Q: Which surface of the target does the binder cover?

A: The target is a pyridoxamine 5'-phosphate oxidase-like domain-containing protein from Lactobacillaceae. The binder, a 65-residue miniprotein, lies across several of its strands, a loop and the neighbouring helices. All structures and binding outcomes here are computed, not measured.

Q: The target sequence is: MDKQDIELLQQVYATADKLALSTSLNDTADVKVINFVWYADQPDTLYFSSVRGSNALAIYAKHADAALITIPHESETTNPFVRAHHVTITPSDKTMADDLLPRYLELVPNYQHVWDAIGPQLVAYEIKLHDVHVDAGLGQRKINLVF

The starting binder, our first reference, is: SYERKKRFVEFIPENSEEFRKQKDFLENFLIEMQDVSDEEFIEELYNYIKKFLTEEQQKAIKEFR

In silico complex, binder last:
Amino acid sequence: MDKQDIELLQQVYATADKLALSTSLNDTADVKVINFVWYADQPDTLYFSSVRGSNALAIYAKHADAALITIPHESETTNPFVRAHHVTITPSDKTMADDLLPRYLELVPNYQHVWDAIGPQLVAYEIKLHDVHVDAGLGQRKINLVF
Amino acid sequence: SYERKKRFVEFIPENSEEFRKQKDFLENFLIEMQDVSDEEFIEELYNYIKKFLTEEQQKAIKEFR
């Protein structure tokens, strides 16, 4: 894995705190926007949260295969994104309270109030990337990575 | 449904200085709660925000439900 390619991937991760996540179950597709966080030492992994007991968790448990595209901040006028046609969703062994919250507070705007309202109900999930397309924006590099 | 959750959020007054600073909160709260029932969403949001509301505002929100 080329260090320059990983650096570009992480540069593009940093343009976003939201992504569109596409899931499917029994030939029914669904799509929604979620918040996500990432760590520089885990370039193939994105983290997100879901409410304990919600219907979404049953979907992930029955069909872990999904797809995604990151949604750049409004200020990113050249439309950078990471897109993956196949990712794998699993429960995380990290927790929101003990592990992920500091990163959410760093990357997701004004998340402290979300945490204060519902934090104890949130459980952590991981998204493993396999093959990704990285588009650094109009007029910039575009690459494909395999993990 | 998502539409009922959205209508409830629109009912909340936006003109308090503290609440205007919370625009990102409301957006991200809606994202985090999109997969729960309308009743759970409304209850959790109200329990968090009621400290920012006047008694008249609290009464109006209870009547919405």

Does F29M with E44W compromise predicted binding? The binder's Phe29, in helix 2, rests on the target's Ala117 and Ile118. Its Glu44, in helix 3, touches Ile118 and hydrogen-bonds to Gln121.

A: Yes, it does, and the variant has no reliable modelled pose. Methionine may cover this hydrophobic patch less well than a ring, or tryptophan may crowd it, but the two substitutions cannot be separated.

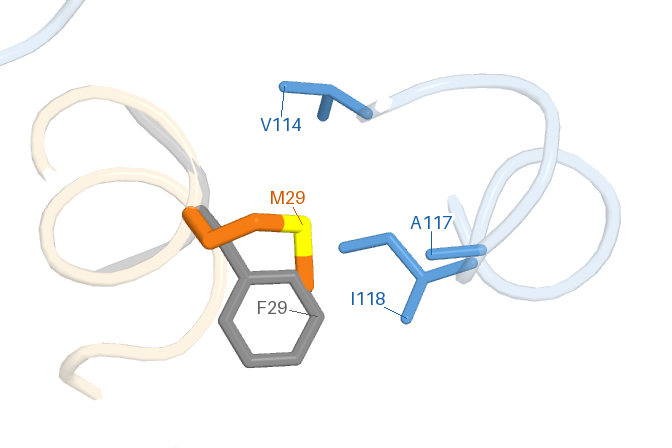
F29M near the target's Val114, Ala117 and Ile118, with the old side chain gray, the new one orange and target residues blue. Each close-up shows one of several predicted models, with close polar atoms joined by dashes; the text counts only contacts that most of the models share.

Q: How would you categorise I31L? Ile31, in binder helix 2, lies against the target's strand residues Lys18, Val33, Ile34 and Asn35.

A: As affinity-enhancing in the prediction, so it becomes the reference. Leu31 keeps only Lys18 and Val33, and the binder's Asn28 loses its hydrogen bond to Lys18. The contacts do not explain the gain, though leucine generally suits a helix better than beta-branched isoleucine.

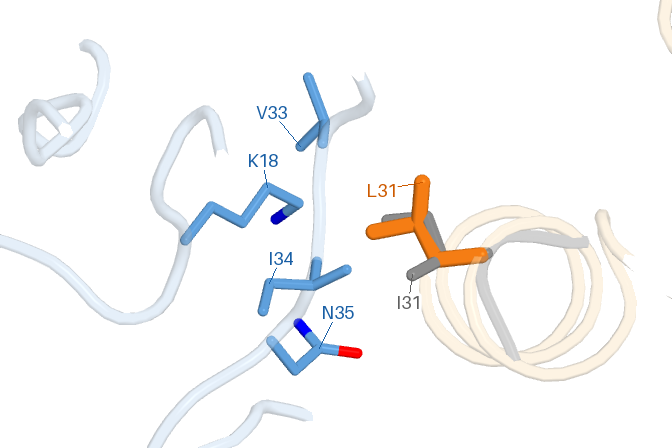
I31L with the target's Lys18, Val33, Ile34 and Asn35.

Q: Might Q34H be expected to bind more poorly? Gln34, in the binder loop after helix 2, leans on the target's Lys32 and hydrogen-bonds to the backbone of Val33.

A: Yes, much poorer binding is expected, and no dependable pose emerges. A slim, flexible amide can reach a strand's backbone, which the stiffer histidine ring probably cannot do here.

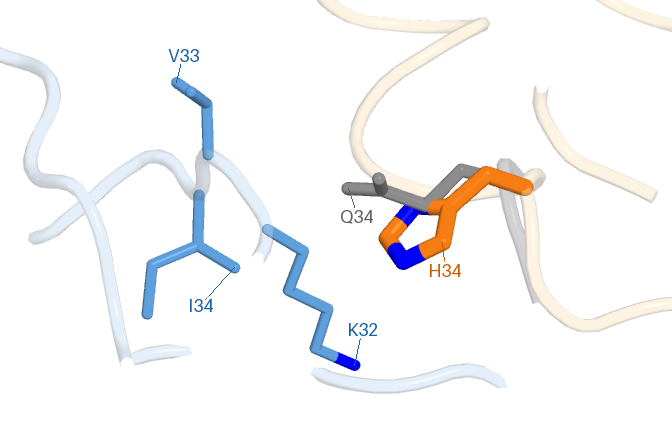
Q34H with the target's Lys32, Val33 and Ile34.

Q: Does Y48R weaken modelled binding? Tyr48, in binder helix 3, hydrogen-bonds to the target's His113 and lies over His113, Asp116 and Ala117.

A: Yes, severely, leaving the binder's placement uncertain. Arginine can donate hydrogen bonds, but it likely cannot replace a broad aromatic face laid against the target helix.

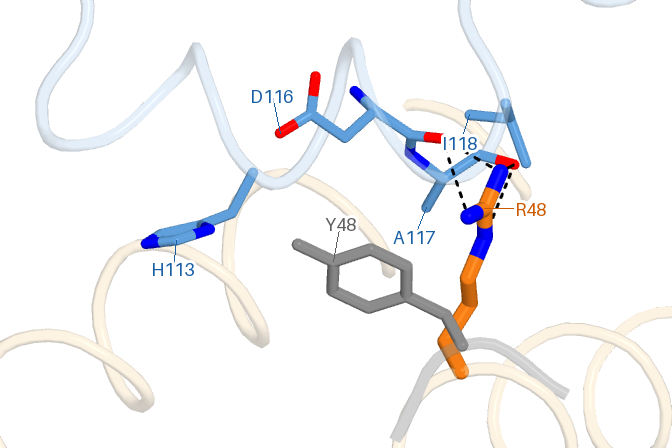
Y48R with the target's His113, Asp116, Ala117 and Ile118.

Q: Which category fits F25Y? Phe25, in binder helix 2, sits against the target's His113 and Val114.

A: Strongly affinity-reducing, by prediction, with no trustworthy pose. Only a hydroxyl is added, which suggests that the ring's tip has no room for it or no polar partner.

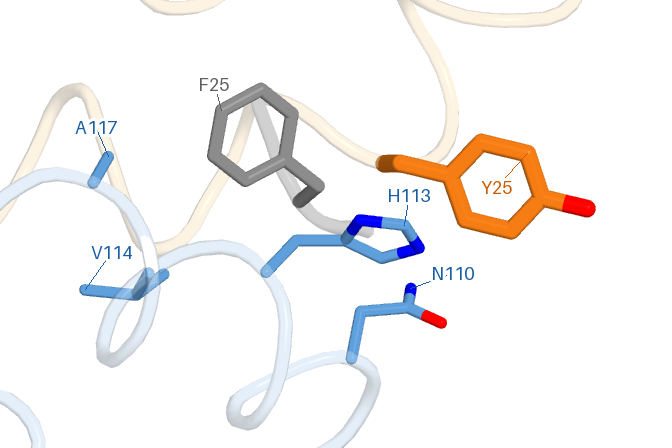
F25Y with the target's Asn110, His113, Val114 and Ala117.

Q: Might E44I with Y46F bind more poorly? Both are in binder helix 3, where Glu44 meets the target's Ile118 and Gln121, and Tyr46 has no persistent target contact.

A: No; the variant should bind better, and both substitutions are carried forward. Ile44 only grazes Ala117, Ile118 and Gln121, without the hydrogen bond, and Phe46 stays off the interface. Removing a charge beside Ile118 may help, as may better packing within the binder, but neither substitution can be credited alone.

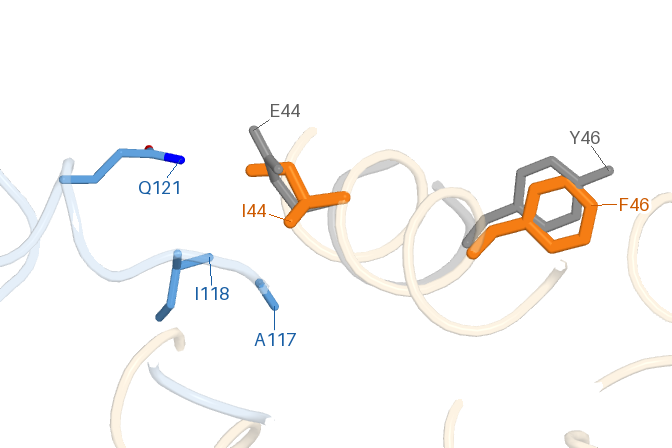
E44I and Y46F with the target's Ala117, Ile118 and Gln121.

Q: Does D24S compromise binding relative to this reference? Asp24, early in binder helix 2, touches Pro109 in the target's loop.

A: Yes, it is predicted to. Ser24 keeps Pro109 and even adds a hydrogen bond to the target's Asn110, so the contacts do not account for the loss. Aspartate's charge may matter, perhaps by stabilising the start of the helix.

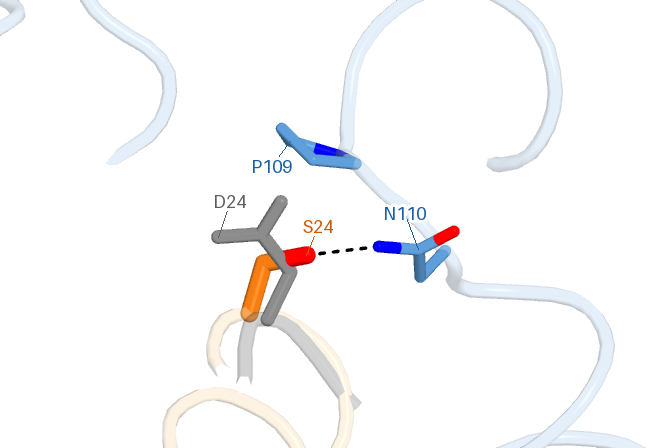
D24S with the target's Pro109 and Asn110.

Q: How does A60I classify? Ala60, in binder helix 4, has no lasting contact with the target.

A: As strongly affinity-reducing in the model. Ile60 makes no such contact either, so the effect is presumably indirect: a bulky, branched side chain may disturb how the binder's helices fit together.

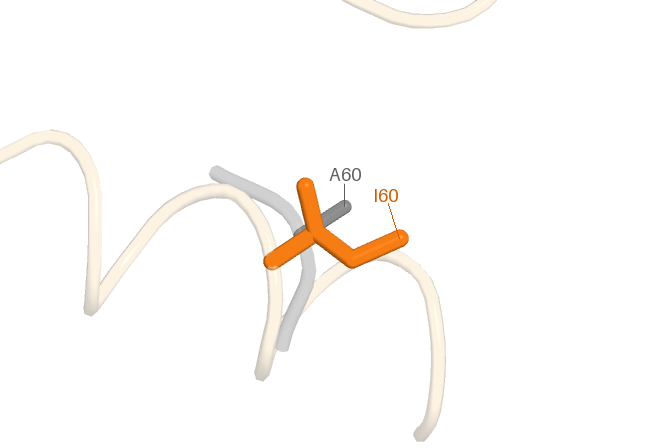
A60I, with the old binder laid onto the new pose and no target residue close enough to draw.

Q: Would you expect poorer binding from M33D with Q34K? The binder's Met33 ends helix 2 against the target's Ile118, while its Gln34 engages Lys32 and the Val33 backbone.

A: Yes, far poorer binding is expected, without a credible pose. Aspartate puts a charge by a hydrophobic side chain, and lysine trades the amide for a positive charge near the target's Lys32. Either could be responsible.

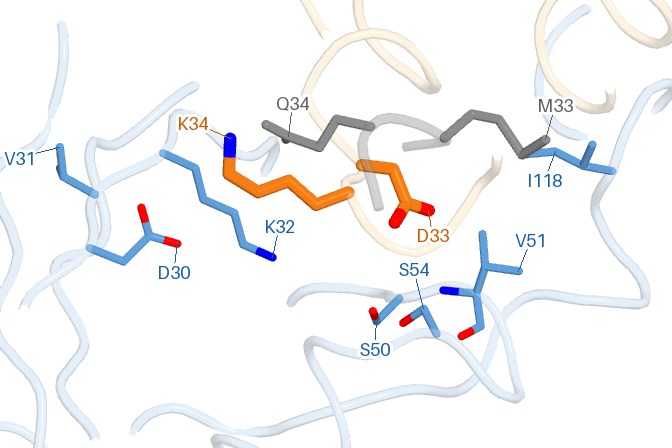
M33D and Q34K laid onto the earlier design's pose, with the target's Asp30, Val31, Lys32, Ser50, Val51, Ser54 and Ile118.

Q: Does Q22L with D24S compromise binding? In binder helix 2, Gln22 only brushes the target's Asn110 in the reference, and Asp24 touches Pro109.

A: Yes, predicted binding falls. Leu22 reaches the target's His113, and Ser24 again touches Pro109 and bonds to Asn110. The binder's Asn28 picks up Val108, while its Glu32 loses Leu122. Since D24S is unfavourable alone, it could be enough to explain this.

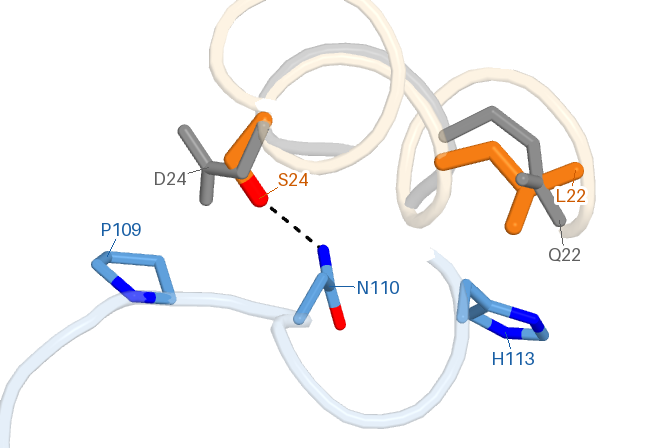
Q22L and D24S with the target's Pro109, Asn110 and His113.

Q: How would you categorise Y48H, which replaces the binder tyrosine that covers the target's His113, Asp116 and Ala117?

A: Affinity-reducing, as computed, though less so than arginine. His48 retains Asp116 and Ala117 but loses His113, hydrogen bond included. The binder's Gln22 now touches His113, and its Lys21 loses a backbone hydrogen bond to Asn110. A smaller ring seems to supply some of tyrosine's packing without its reach.

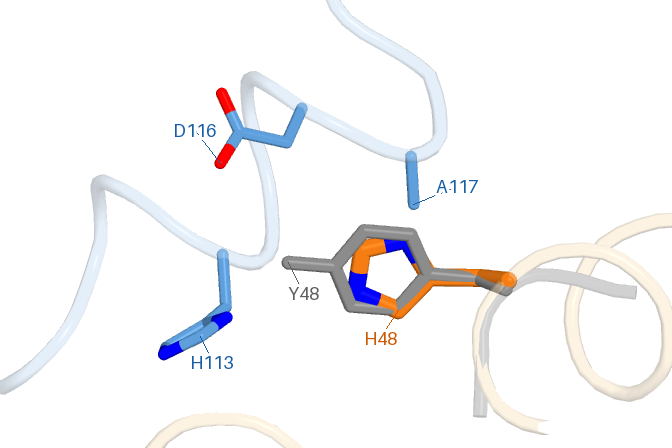
Y48H with the target's His113, Asp116 and Ala117.

Q: Might Q22L alone bind more poorly, replacing the binder glutamine that skims the target's Asn110?

A: No; binding should be similar, and the reference stays. Leu22 rests on His113, the binder's Glu27 gains packing and a salt bridge with the target's Lys18, and its Glu32 loses Leu122. These shifts may offset one another. The result also points to D24S as the liability in the earlier pair.

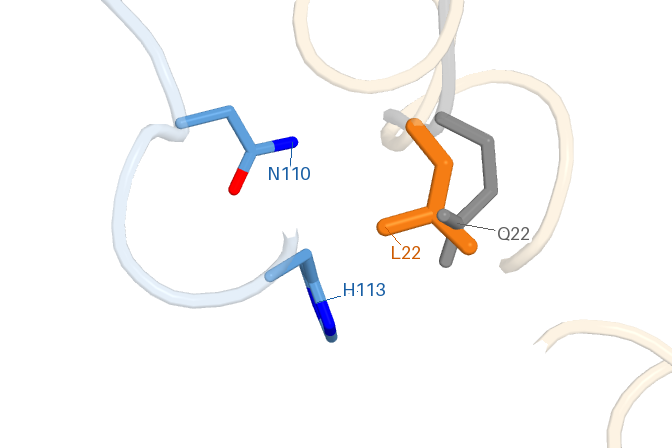
Q22L with the target's Asn110 and His113.

Q: Does E32D compromise binding? Glu32, in binder helix 2, hydrogen-bonds to the target's Ser49 and Tyr111 and nestles against Tyr111, Val114 and Leu122.

A: Yes, in the prediction it does. Asp32 keeps only the bond to Tyr111. The charge is unchanged, so length probably matters: glutamate's extra methylene provides packing and lets the carboxylate reach Ser49.

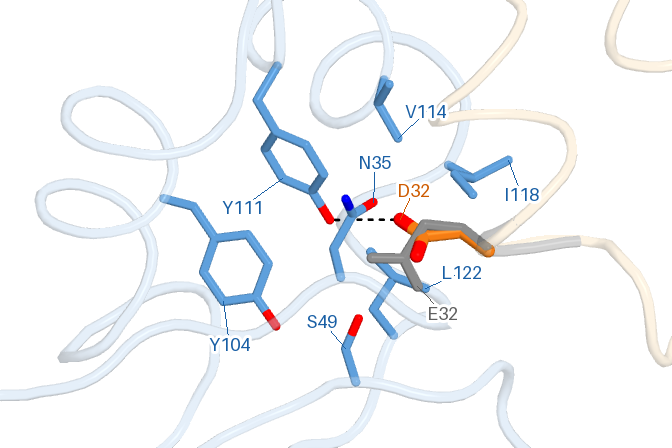
E32D with the target's Asn35, Ser49, Tyr104, Tyr111, Val114, Ile118 and Leu122.

Q: Where do you place N28F with F52M? Asn28, in binder helix 2, hydrogen-bonds to the target's Asn35 and the Pro109 backbone. Phe52, in binder helix 3, touches the target's His113.

A: The pair is predicted to be strongly affinity-reducing. Phe28 lies against Asn35, Val108 and Pro109 without hydrogen bonds, and Met52 loses hold of the target. The binder's Glu32 bonds to Asn35 in place of Tyr111, its Asp24 leaves Pro109, and its Lys21 loses the Asn110 bond. A large ring may disrupt this polar network, though F52M could contribute too.

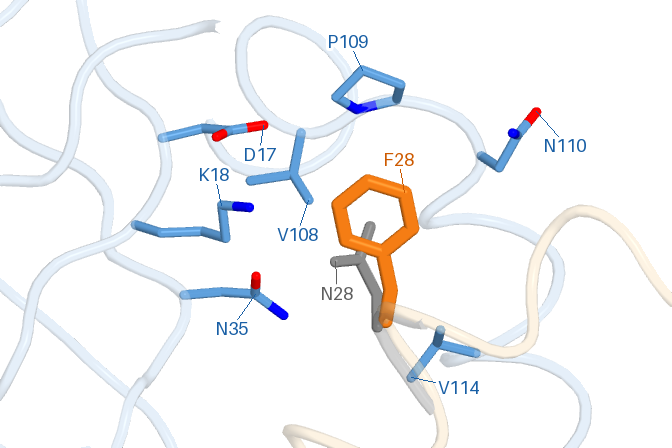
N28F with the target's Asp17, Lys18, Asn35, Val108, Pro109, Asn110 and Val114.

Q: Might E18K bind more poorly? The binder's Glu18, in the loop before helix 2, makes no regular contact with the target.

A: No; it should bind much better, and it becomes the reference. The new lysine stays off the target too, but its neighbours engage: Phe19 meets His113, Arg20 makes a backbone hydrogen bond to Asn110, and Lys21 settles against Asn110. The binder's Glu32 loses Leu122. The charge reversal may favour a loop shape that fits the target better.

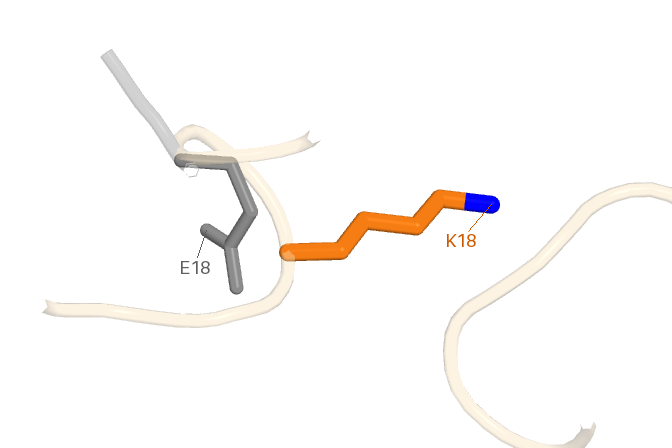
E18K, with the old binder laid onto the new pose and no target residue near enough to draw.

Q: Does E17P with Q22L compromise binding? Glu17, in the same binder loop, has no stable target contact, and Gln22 lightly touches the target's Asn110.

A: Yes, predicted binding drops sharply, and the pose is unresolved. Proline restricts the backbone and might distort the loop. Q22L was neutral on the previous reference, which makes proline the likelier cause, but it may behave differently alongside E18K.

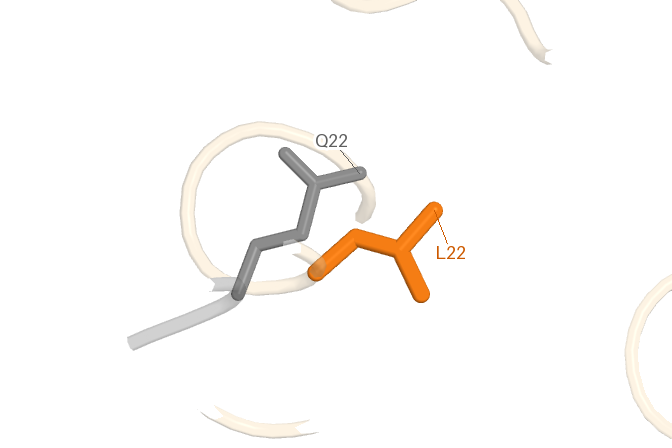
Q22L, with no target residue close enough to draw.

Q: How would you categorise F19M? The binder's loop residue Phe19 rests on the target's His113.

A: Affinity-neutral in the prediction, so it is not kept. Met19 makes no consistent target contact, and the binder's Arg20 and Lys21 lose their hold on Asn110, while its Gln22 gains a hydrogen bond there. This region apparently has more than one way to meet the target.

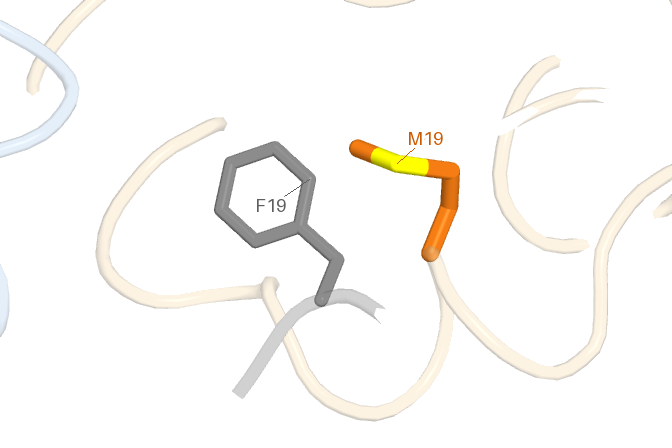
F19M, with the old binder laid onto the new pose and no target residue within drawing range.

Q: Which design comes out best overall?

A: The one carrying E18K, I31L, E44I and Y46F. It has a confidently modelled interface and is predicted to bind far better than the start.

Its sequence is: SYERKKRFVEFIPENSEKFRKQKDFLENFLLEMQDVSDEEFIEILFNYIKKFLTEEQQKAIKEFR

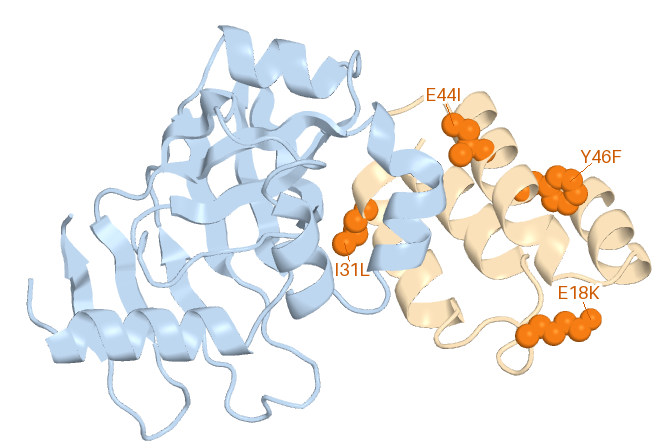
The final complex, with the target pale blue, the binder pale orange and the side chains that differ from the start as orange spheres.

Q: What does this target want from a binder?

A: The predictions favour hydrophobic cover of the target helix from His113 to Ile118, supplied by the binder's Phe25 and Tyr48, with Phe29 and Met33, which were changed only in pairs. Beside that, they favour polar side chains of the right reach: Glu32 for the target's Ser49 and Tyr111, Gln34 for its Val33 backbone, and probably Asn28 for its Asn35 and Pro109. Binder Leu31 suits the strands and Asp24 the Pro109 loop, while Asp35 keeps a salt bridge to the target's Lys32.

Away from the main contacts, they favour lysine at binder position 18 and Ile44 together with Phe46, and they tolerate some change at 19 and 22. They argue against a hydroxyl on the ring at 25, serine at 24, a shorter acid at 32, histidine at 34, arginine or histidine at 48, isoleucine at 60 and possibly proline at 17.